# Designing a minibinder against a DUF4259 protein

The starting design is an 80-residue minibinder with a run of strands followed by a helix. Its target is a DUF4259 domain-containing protein from Flavobacteriales, possibly just one domain of it, and prediction cannot settle where the binder sits on that surface. Every structure and binding outcome here is computed, and none is measured.

Target sequence: MIVEENYIQKAGGDSADNVNLSDIRKAILELSKMDDEHGAFWVGIFGPEIDEVVLEVHKDLTLIGNFDGTAENEIKKVAKNWNEVESNFELLLNGNLTELKKRLKKN

Starting binder sequence: NILGKEFENGERARQDTRLKNGDIVAVLESKDGKTYVVVILDEDLNELMRFEEIFTDIEDAKYFMAKAAKDYRREVRKLQ

Here is the predicted structure of the unmutated complex.
């Protein structure tokens, strides 16, 4: 799917528009230094066929995918490592939502 | 961003995030510096909404602001 824009929102309050994978890597490094209670960030994407898809990550490697805007349909996975986390954000930024959803469902 | 902006009631912006439509979700510090609230402003800084939650820890307020911005982005898209 085409991604027209994205944003990052960090739990500490900082945000930016139109981030790339390099920005995600920086955010992961920052996240590793945050306290456990507030250690998170998320990236949302928008496009002509995308209302909003959000991928959220926590310091404990928990990924939360929201594909339809409802908490009931969130897909959660604990990633094995930060490389897996980065890989999922790359899929998101590229609009590869079918593969992203598949990976989040795989234990 | 509006960091440091002082409003007529003495509240001061301590953090903000801006939406594509120009609206702003912000953490405001009270005049006495002891509490924080989260608001939604338009691009002219008129208050559109004020959340009832009151925080004494600015990091809790920032976290609430971040979640509120996520929800508000979603609501704005629904209206389009």
């Amino acid at each position: 799917m085409i991604v027209e824009e994205n944003y990052i929102q960090k739990a500490g309050g900082d945000s930016a528009d139109n981030v790339n994978l390099s920005d995600i890597r920086k955010a992961i490094l920052e996240l590793s230094k945050m306290d456990d209670e507030h250690g998170a960030f998320w990236v949302g994407i928008f496009g002509p066929e995308i209302d909003e898809v959000v991928l959220e990550v926590h310091k404990d490697l928990t990924l939360i995918g929201n594909f339809d805007g409802t908490a009931e349909n969130e897909i959660k996975k604990v990633a094995k490592n930060w490389n897996e986390v980065e890989s999922n954000f790359e899929l998101l930024l590229n609009g590869n939502l079918t593969e992203l959803k598949k990976r989040l469902k795989k234990n | 961003n509006i960091l440091g902006k002082e409003f007529e009631n003495g509240e001061r912006a301590r953090q903000d995030t801006r939406l594509k439509n120009g609206d702003i979700v912000a953490v405001l510090e009270s005049k006495d510096g002891k509490t924080y609230v989260v608001v939604i402003l338009d691009e002219d800084l008129n208050e559109l909404m004020r959340f009832e939650e009151i925080f004494t820890d600015i990091e809790d307020a920032k976290y609430f602001m971040a979640k509120a911005a996520k929800d508000y982005r979603r609501e704005v898209r629904k209206l389009q």

Each step alters the binder and compares the result with the reference, the best design up to that point.

## Step 1: R73Y

Once R73Y is made, the binder is predicted to grip the target more loosely than the reference does. The substitution trades a flexible, positive side chain in the helix for an aromatic ring. Neither version docks reliably, so contacts cannot explain the difference. R73 stays.

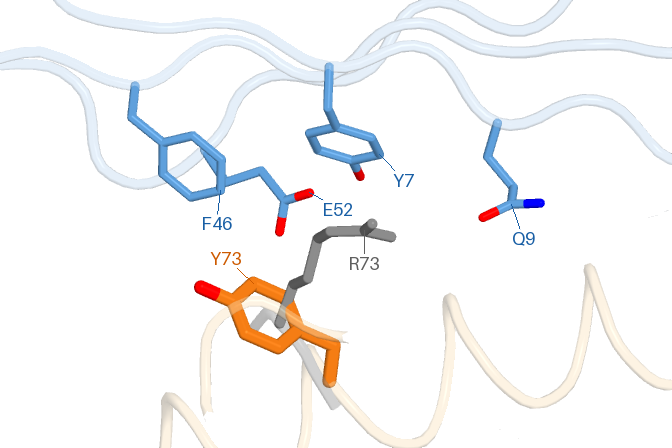
R73Y near target Y7, Q9, F46 and E52, with the old side chain gray, the new one orange and target residues blue. Each close-up shows one of several predicted models, with close polar atoms joined by dashes; the text goes by what most predictions agree on, which may be fewer bonds.

## Step 2: R73Q

Computed against the reference, R73Q is negative for binding. Glutamine can form hydrogen bonds but is shorter than arginine and uncharged. The placement remains uncertain, although both replacements so far remove a positive charge, which may matter against an acidic target. The starting design remains the reference.

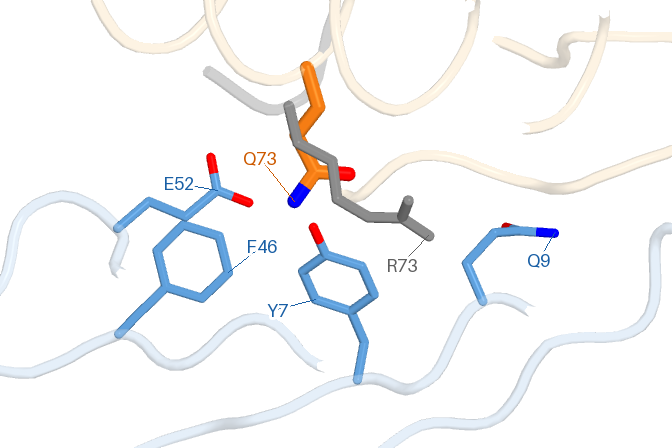
R73Q with target Y7, Q9, F46 and E52.

## Step 3: Q15K/R77H

Q15K/R77H gives what is predicted to be a far better binder, and a defined complex appears. K15, in the binder's second strand, lies against target G13 and forms a salt bridge with target D14. H77, late in the helix, rests on target F46.

A lysine complements an exposed carboxylate, and a histidine ring suits an aromatic neighbour. Either could help, but the two arrive together and the credit cannot be divided. Both are carried forward.

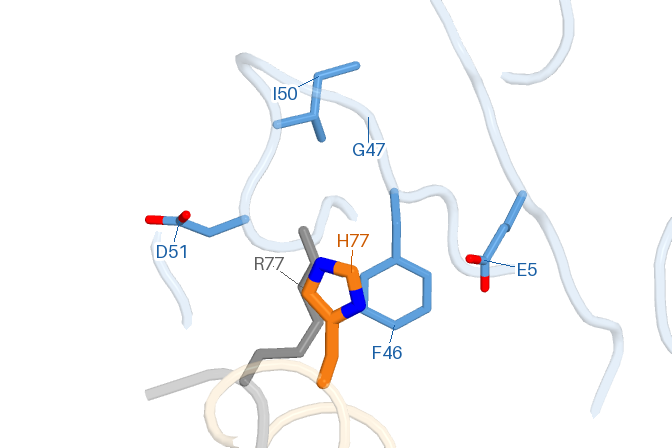
R77H with target E5, F46, G47, I50 and D51.

## Step 4: R18Q/Y63W

With R18Q/Y63W, the modelled grip is far looser than that of the reference. Binder position 18, in the second strand, only grazes target S15 as either residue. In the helix, Y63 touches target A11, H38 and W42, whereas tryptophan loses W42.

Elsewhere, binder D60 gives up its hydrogen bond to target H38 and its unfavorable proximity to target E37. Binder T17, K70 and H77 gain contacts with target Q9, E56 and D51, respectively. The larger ring may unseat the helix, but R18Q also removes a charge and could share the blame. Neither is kept.

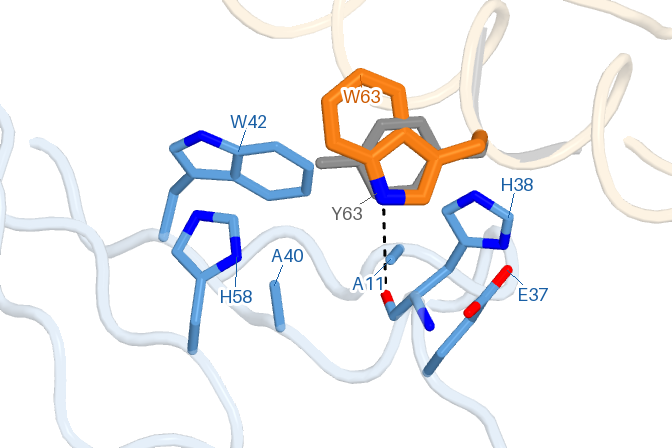
Y63W with target A11, E37, H38, A40, W42 and H58.

## Step 5: E59P

The computed effect of E59P is positive for binding. At the start of the binder's helix, glutamate only brushes target H38, while proline sits firmly against it. Proline is well tolerated in a helix's first turn and offers a compact nonpolar surface. Removing a negative charge in the region of target E37 may also help. P59 joins the reference.

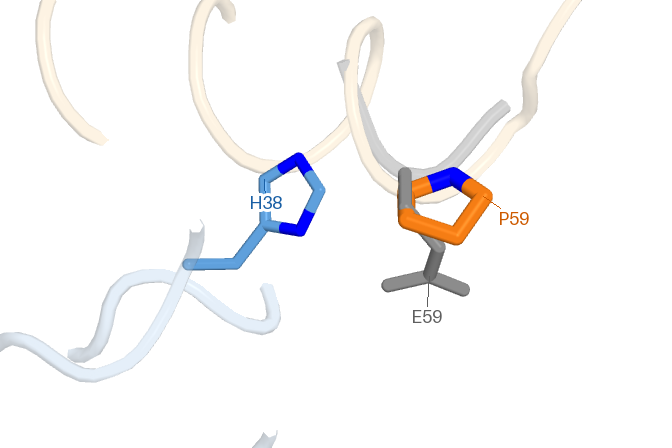
E59P with target H38.

## Step 6: R74E/H77M

R74E/H77M yields a far worse predicted binder. In the reference helix, R74 lies against target E52 and G69 and makes a salt bridge with E52, while H77 meets target F46. The variant has no dependable placement. Putting a carboxylate where a positive charge paired with E52 is a plausible cause, although the loss of the histidine ring may contribute. Both substitutions are discarded.

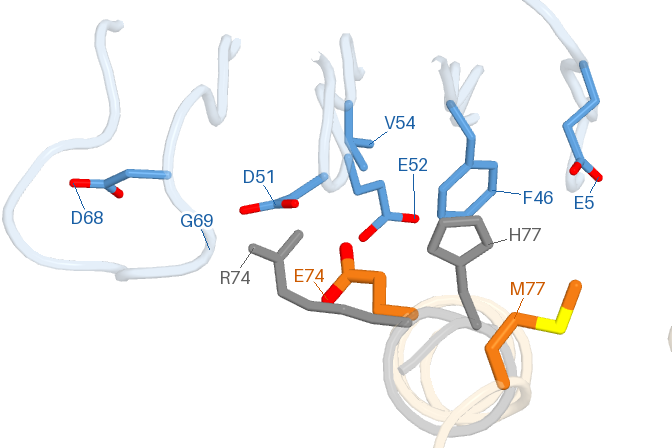
R74E/H77M, laid onto the earlier design's pose, with target F46, D51, E52, D68 and G69.

## Step 7: R74K

After R74K, the binder is expected to hold the target about as tightly as the reference does. Lysine still touches target E52 but loses the salt bridge and the contact with target G69. That particular bridge therefore seems dispensable, at least while a long, positive side chain remains beside this acidic loop. The reference keeps R74.

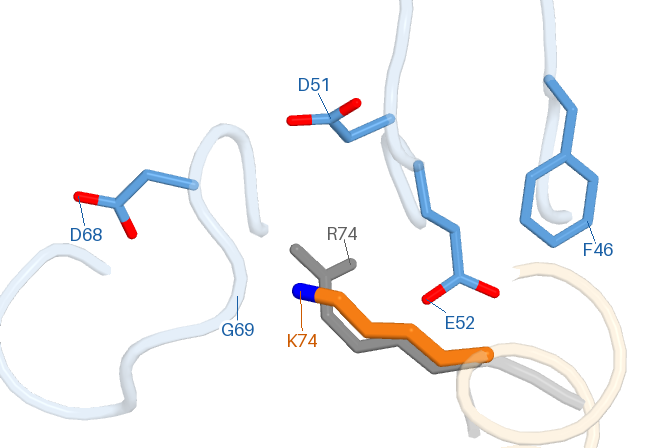
R74K with target F46, D51, E52, D68 and G69.

## Step 8: A69V

Relative to the reference, A69V is computed to be strongly negative for binding. The helical alanine makes only glancing contact with target Q9, yet valine leaves the complex without a reliable arrangement. So slight a contact does not explain so large a loss. The branched side chain may crowd the interface or disturb the binder's own helix. A69 stays.

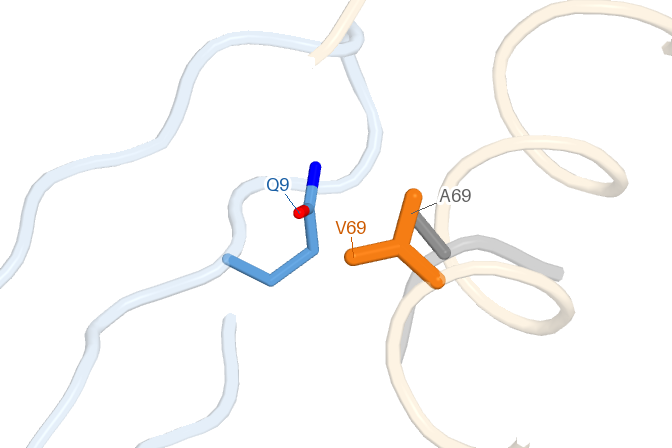
A69V with target Q9.

## Step 9: A66V

A66V makes for a far worse binder in the prediction. Binder A66 lies against target Q9 and A11, and with valine the model can no longer place the binder with confidence. An alanine lets a helix approach a strand closely, so the extra methyl groups probably make that fit harder. A66 is retained.

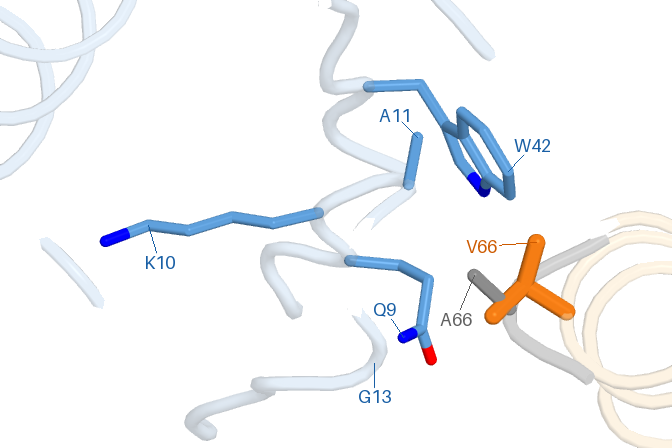
A66V with target Q9, K10, A11, G13 and W42.

## Step 10: K20E

Once K20E is in place, the predicted grip is looser than that of the reference. K20, in a binder loop, forms a salt bridge with target E5 and touches target D17. Glutamate still touches D17 but now brings a negative charge close to both acids. Attraction turning into repulsion is the likely explanation, and K20 stays.

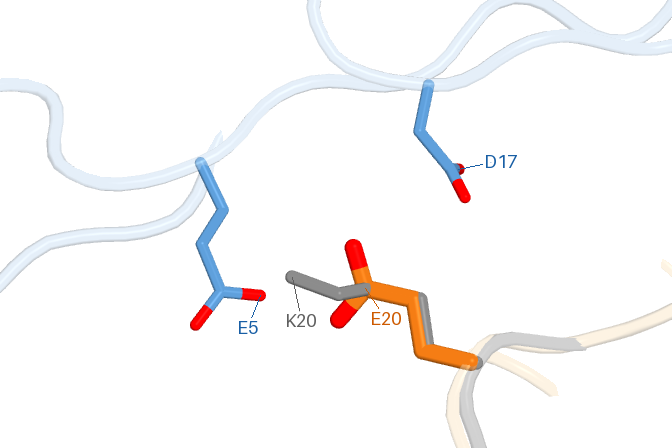
K20E with target E5 and D17.

## Step 11: A66M

The calculation finds A66M strongly negative for binding. The snug contact of alanine with target Q9 and A11 gives way to an uncertain placement. Methionine is unbranched, flexible and comfortable in helices, so its failure alongside valine suggests that size is the problem at this position. The reference is unchanged.

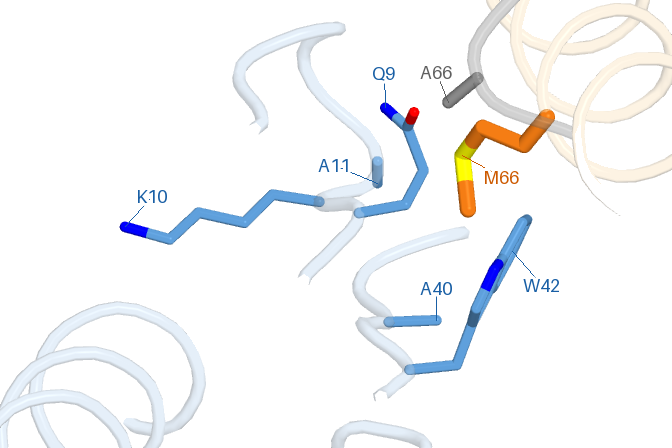
A66M with target Q9, K10, A11, A40 and W42.

## Step 12: K70G

K70G is predicted to give a far worse binder. From the helix, K70 lies across target Y7, Q9 and W42 without forming a salt bridge, so its hydrocarbon stem may be the useful part. Glycine removes that surface and also tends to destabilize helices. Either effect could explain why the complex loses its defined arrangement. K70 stays for this step's successor to build on.

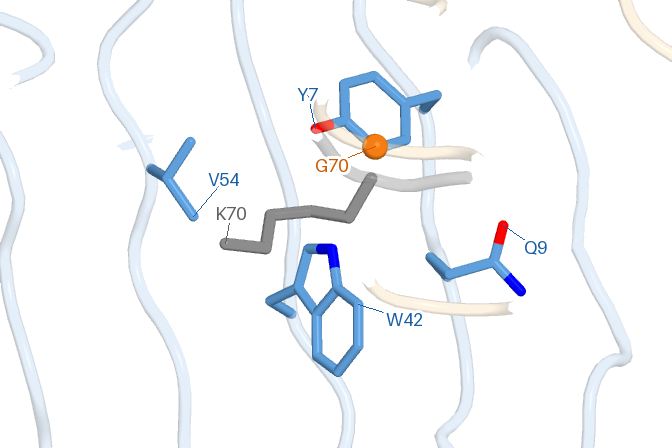
K70G with target Y7, Q9, W42 and V54.

## Step 13: K67R

With K67R, the binder is expected to grip far more loosely than the reference. Both side chains reach from the helix to target W42, and arginine adds a salt bridge with target E56. Binder A66 also gains W42, and binder H77 gains a hydrogen bond to the backbone of target D51.

However, binder Y63 loses W42, as position 63 did in step 4, and binder K70 loses target Y7. The new bridge may come at the price of poorer packing along the helix. K67R is rejected.

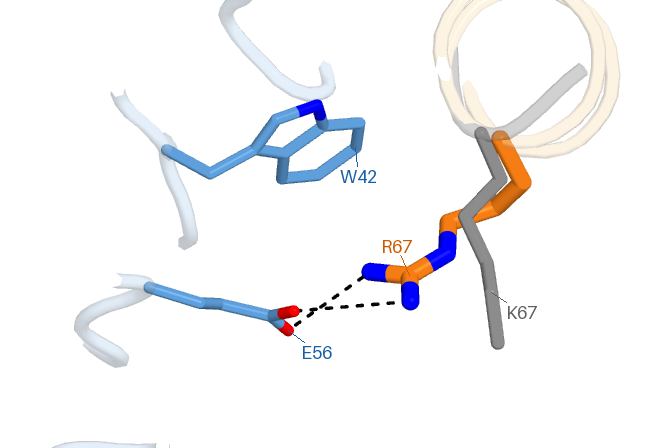
K67R with target W42 and E56.

## Step 14: K70L

Computed against the reference, K70L is flat for binding. Leucine preserves the contacts with target Y7 and W42 and drops the one with target Q9. The positive charge appears unnecessary here, which supports the idea that this position mainly supplies nonpolar surface. With no clear gain, the reference keeps lysine.

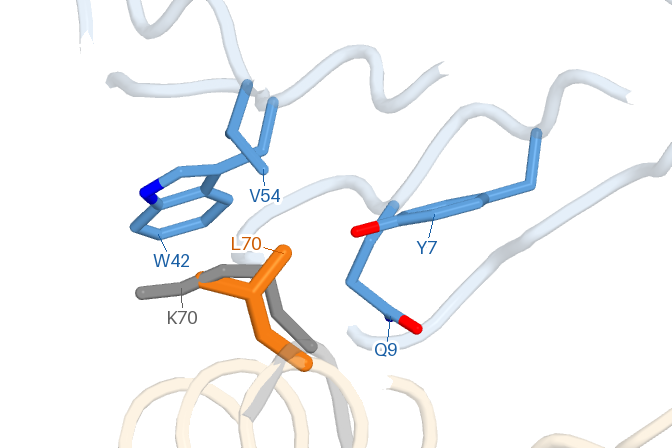
K70L with target Y7, Q9, W42 and V54.

## Step 15: K70V

K70V produces a better predicted binder. Valine keeps target Q9 and W42, leaves Y7 and reaches V54. Its short, branched shape may fit this hydrophobic patch more closely than lysine or leucine, while providing the bulk that glycine lacks.

The neighbours adjust too. Binder Y63 exchanges target A11 and H38 for contact with H58 and a hydrogen bond to E56. Binder T17 settles against target Q9, and binder D60 moves away from target E37. V70 is carried forward.

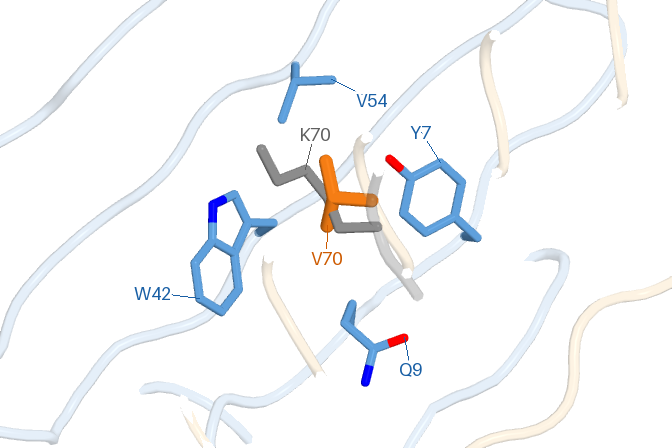
K70V with target Y7, Q9, W42 and V54.

## Step 16: K67E

Once K67E is made, the modelled grip is tighter than that of the reference. Glutamate touches target W42 just as lysine does. Binder Y63 regains target A11 and loses its hydrogen bond to E56, while binder K62 meets target G12. Binder T17 loses a hydrogen bond to the backbone of target G13, and binder D60 again approaches the like charge of target E37.

These mixed changes do not clearly explain the gain. Together with K67R, they suggest that the seating of the helix matters more here than pairing with E56. E67 joins the reference.

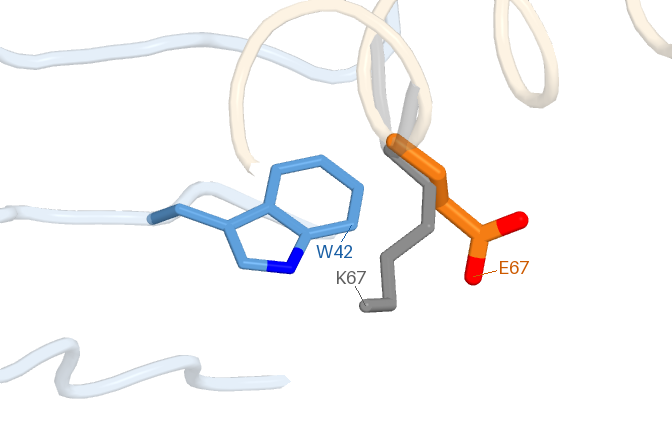
K67E with target W42.

## Step 17: H77R

The computed outcome of H77R is flat for binding. Restoring the original arginine preserves contact with target F46 and replaces contact with target D51 by hydrogen bonds to the backbone of target G47 and I50. Either flat-ended side chain seems to serve. This hints that Q15K drove the gain in step 3, although the binder has changed since then. H77 stays.

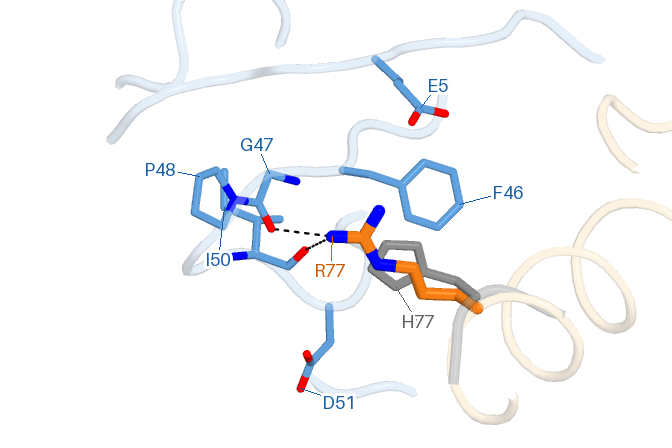
H77R with target F46, G47, P48, I50 and D51.

## Step 18: A66V

On the current reference, A66V gives a worse predicted binder. This time the complex stays defined, and valine touches target Q9, A11 and W42 just as alanine does. The differences lie in the binder's strand. K15 loses its contact with target G13 and its salt bridge with target D14, instead hydrogen bonding to the backbone of target G12. Binder T17 shifts from target S15 to G13.

Extra bulk under the helix may therefore displace the neighbouring strand. The penalty is milder than in step 9, but A66 is again retained.

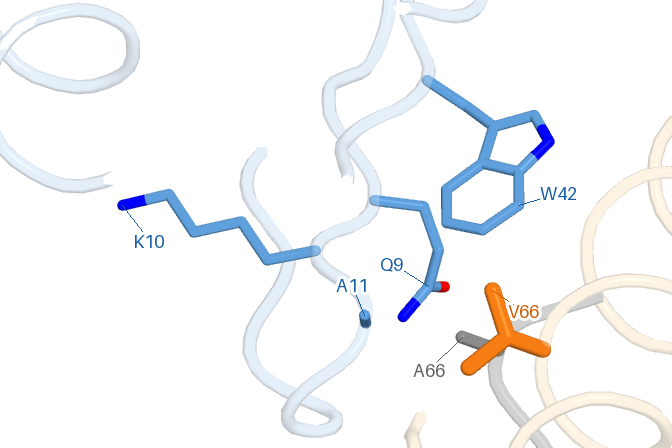
A66V with target Q9, K10, A11 and W42.

## Step 19: R73W

With R73W, the predicted grip is far looser than that of the reference. Binder R73 lies along target Y7 and hydrogen bonds to target Q9, whereas the tryptophan variant cannot be placed reliably. Tyrosine and glutamine also fared worse here, though in an undocked design, so arginine's combination of reach, charge and hydrogen bonding may be hard to replace. R73 stays.

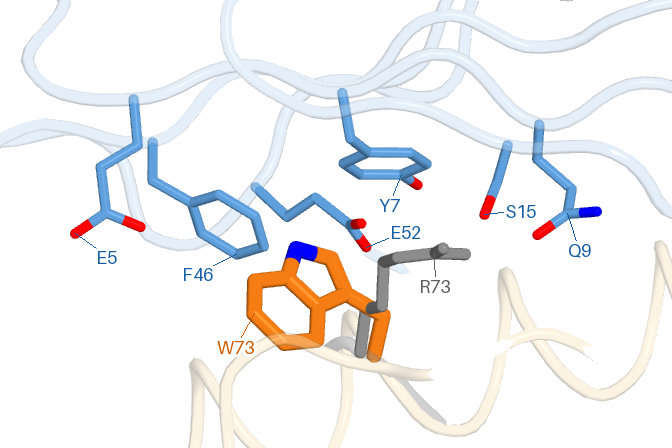
R73W, laid onto the earlier design's pose, with target E5, Y7, Q9, S15, F46 and E52.

## The final design

The best design is the reference from step 16, carrying Q15K/E59P/K67E/K70V/R77H. It is predicted to bind far better than the start, and its interface is modelled with confidence.

Final binder sequence: NILGKEFENGERARKDTRLKNGDIVAVLESKDGKTYVVVILDEDLNELMRFEEIFTDIPDAKYFMAEAAVDYRREVHKLQ

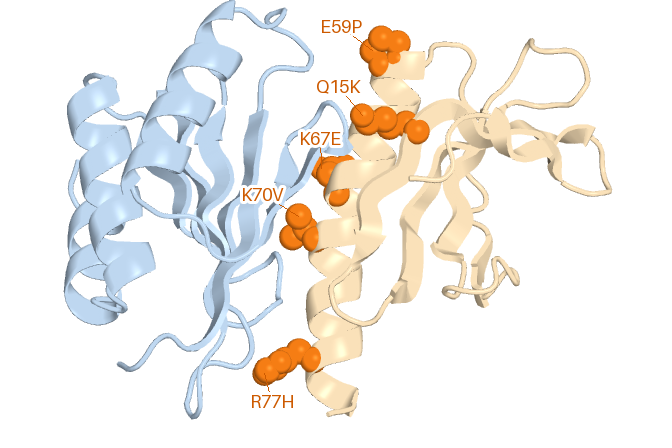
The final complex, with the target pale blue, the binder pale orange and side chains that differ from the start as orange spheres.

## What this target wants

The predictions favor a helix seated closely on the target's strands around Q9, A11 and W42. At its centre, binder position 66 does best as alanine and position 70 as valine, with alanine also preferred at 69. Y63 spans target A11, H38, A40 and W42, and glutamate is the best residue tried at 67.

Toward the ends of the helix, the models favor proline at 59 against target H38 and arginine at 73 against target Y7 and Q9. They accept arginine or lysine at 74 beside target E52, and histidine or arginine at 77 on target F46. Outside the helix, binder K15 and K20 pair with target D14 and E5, and binder T17 hydrogen bonds to target Q9 and S15.

The predictions argue against added bulk at 66 or 69, glycine at 70, arginine at 67, aromatic rings at 73 and an acid at 20. Tryptophan at 63 and glutamate at 74 are also suspect, though each was tried only in a pair. Overall, the models favor positive charges facing the target's peripheral acids and a close fit in the centre, where an added salt bridge does not appear to make up for disturbed packing.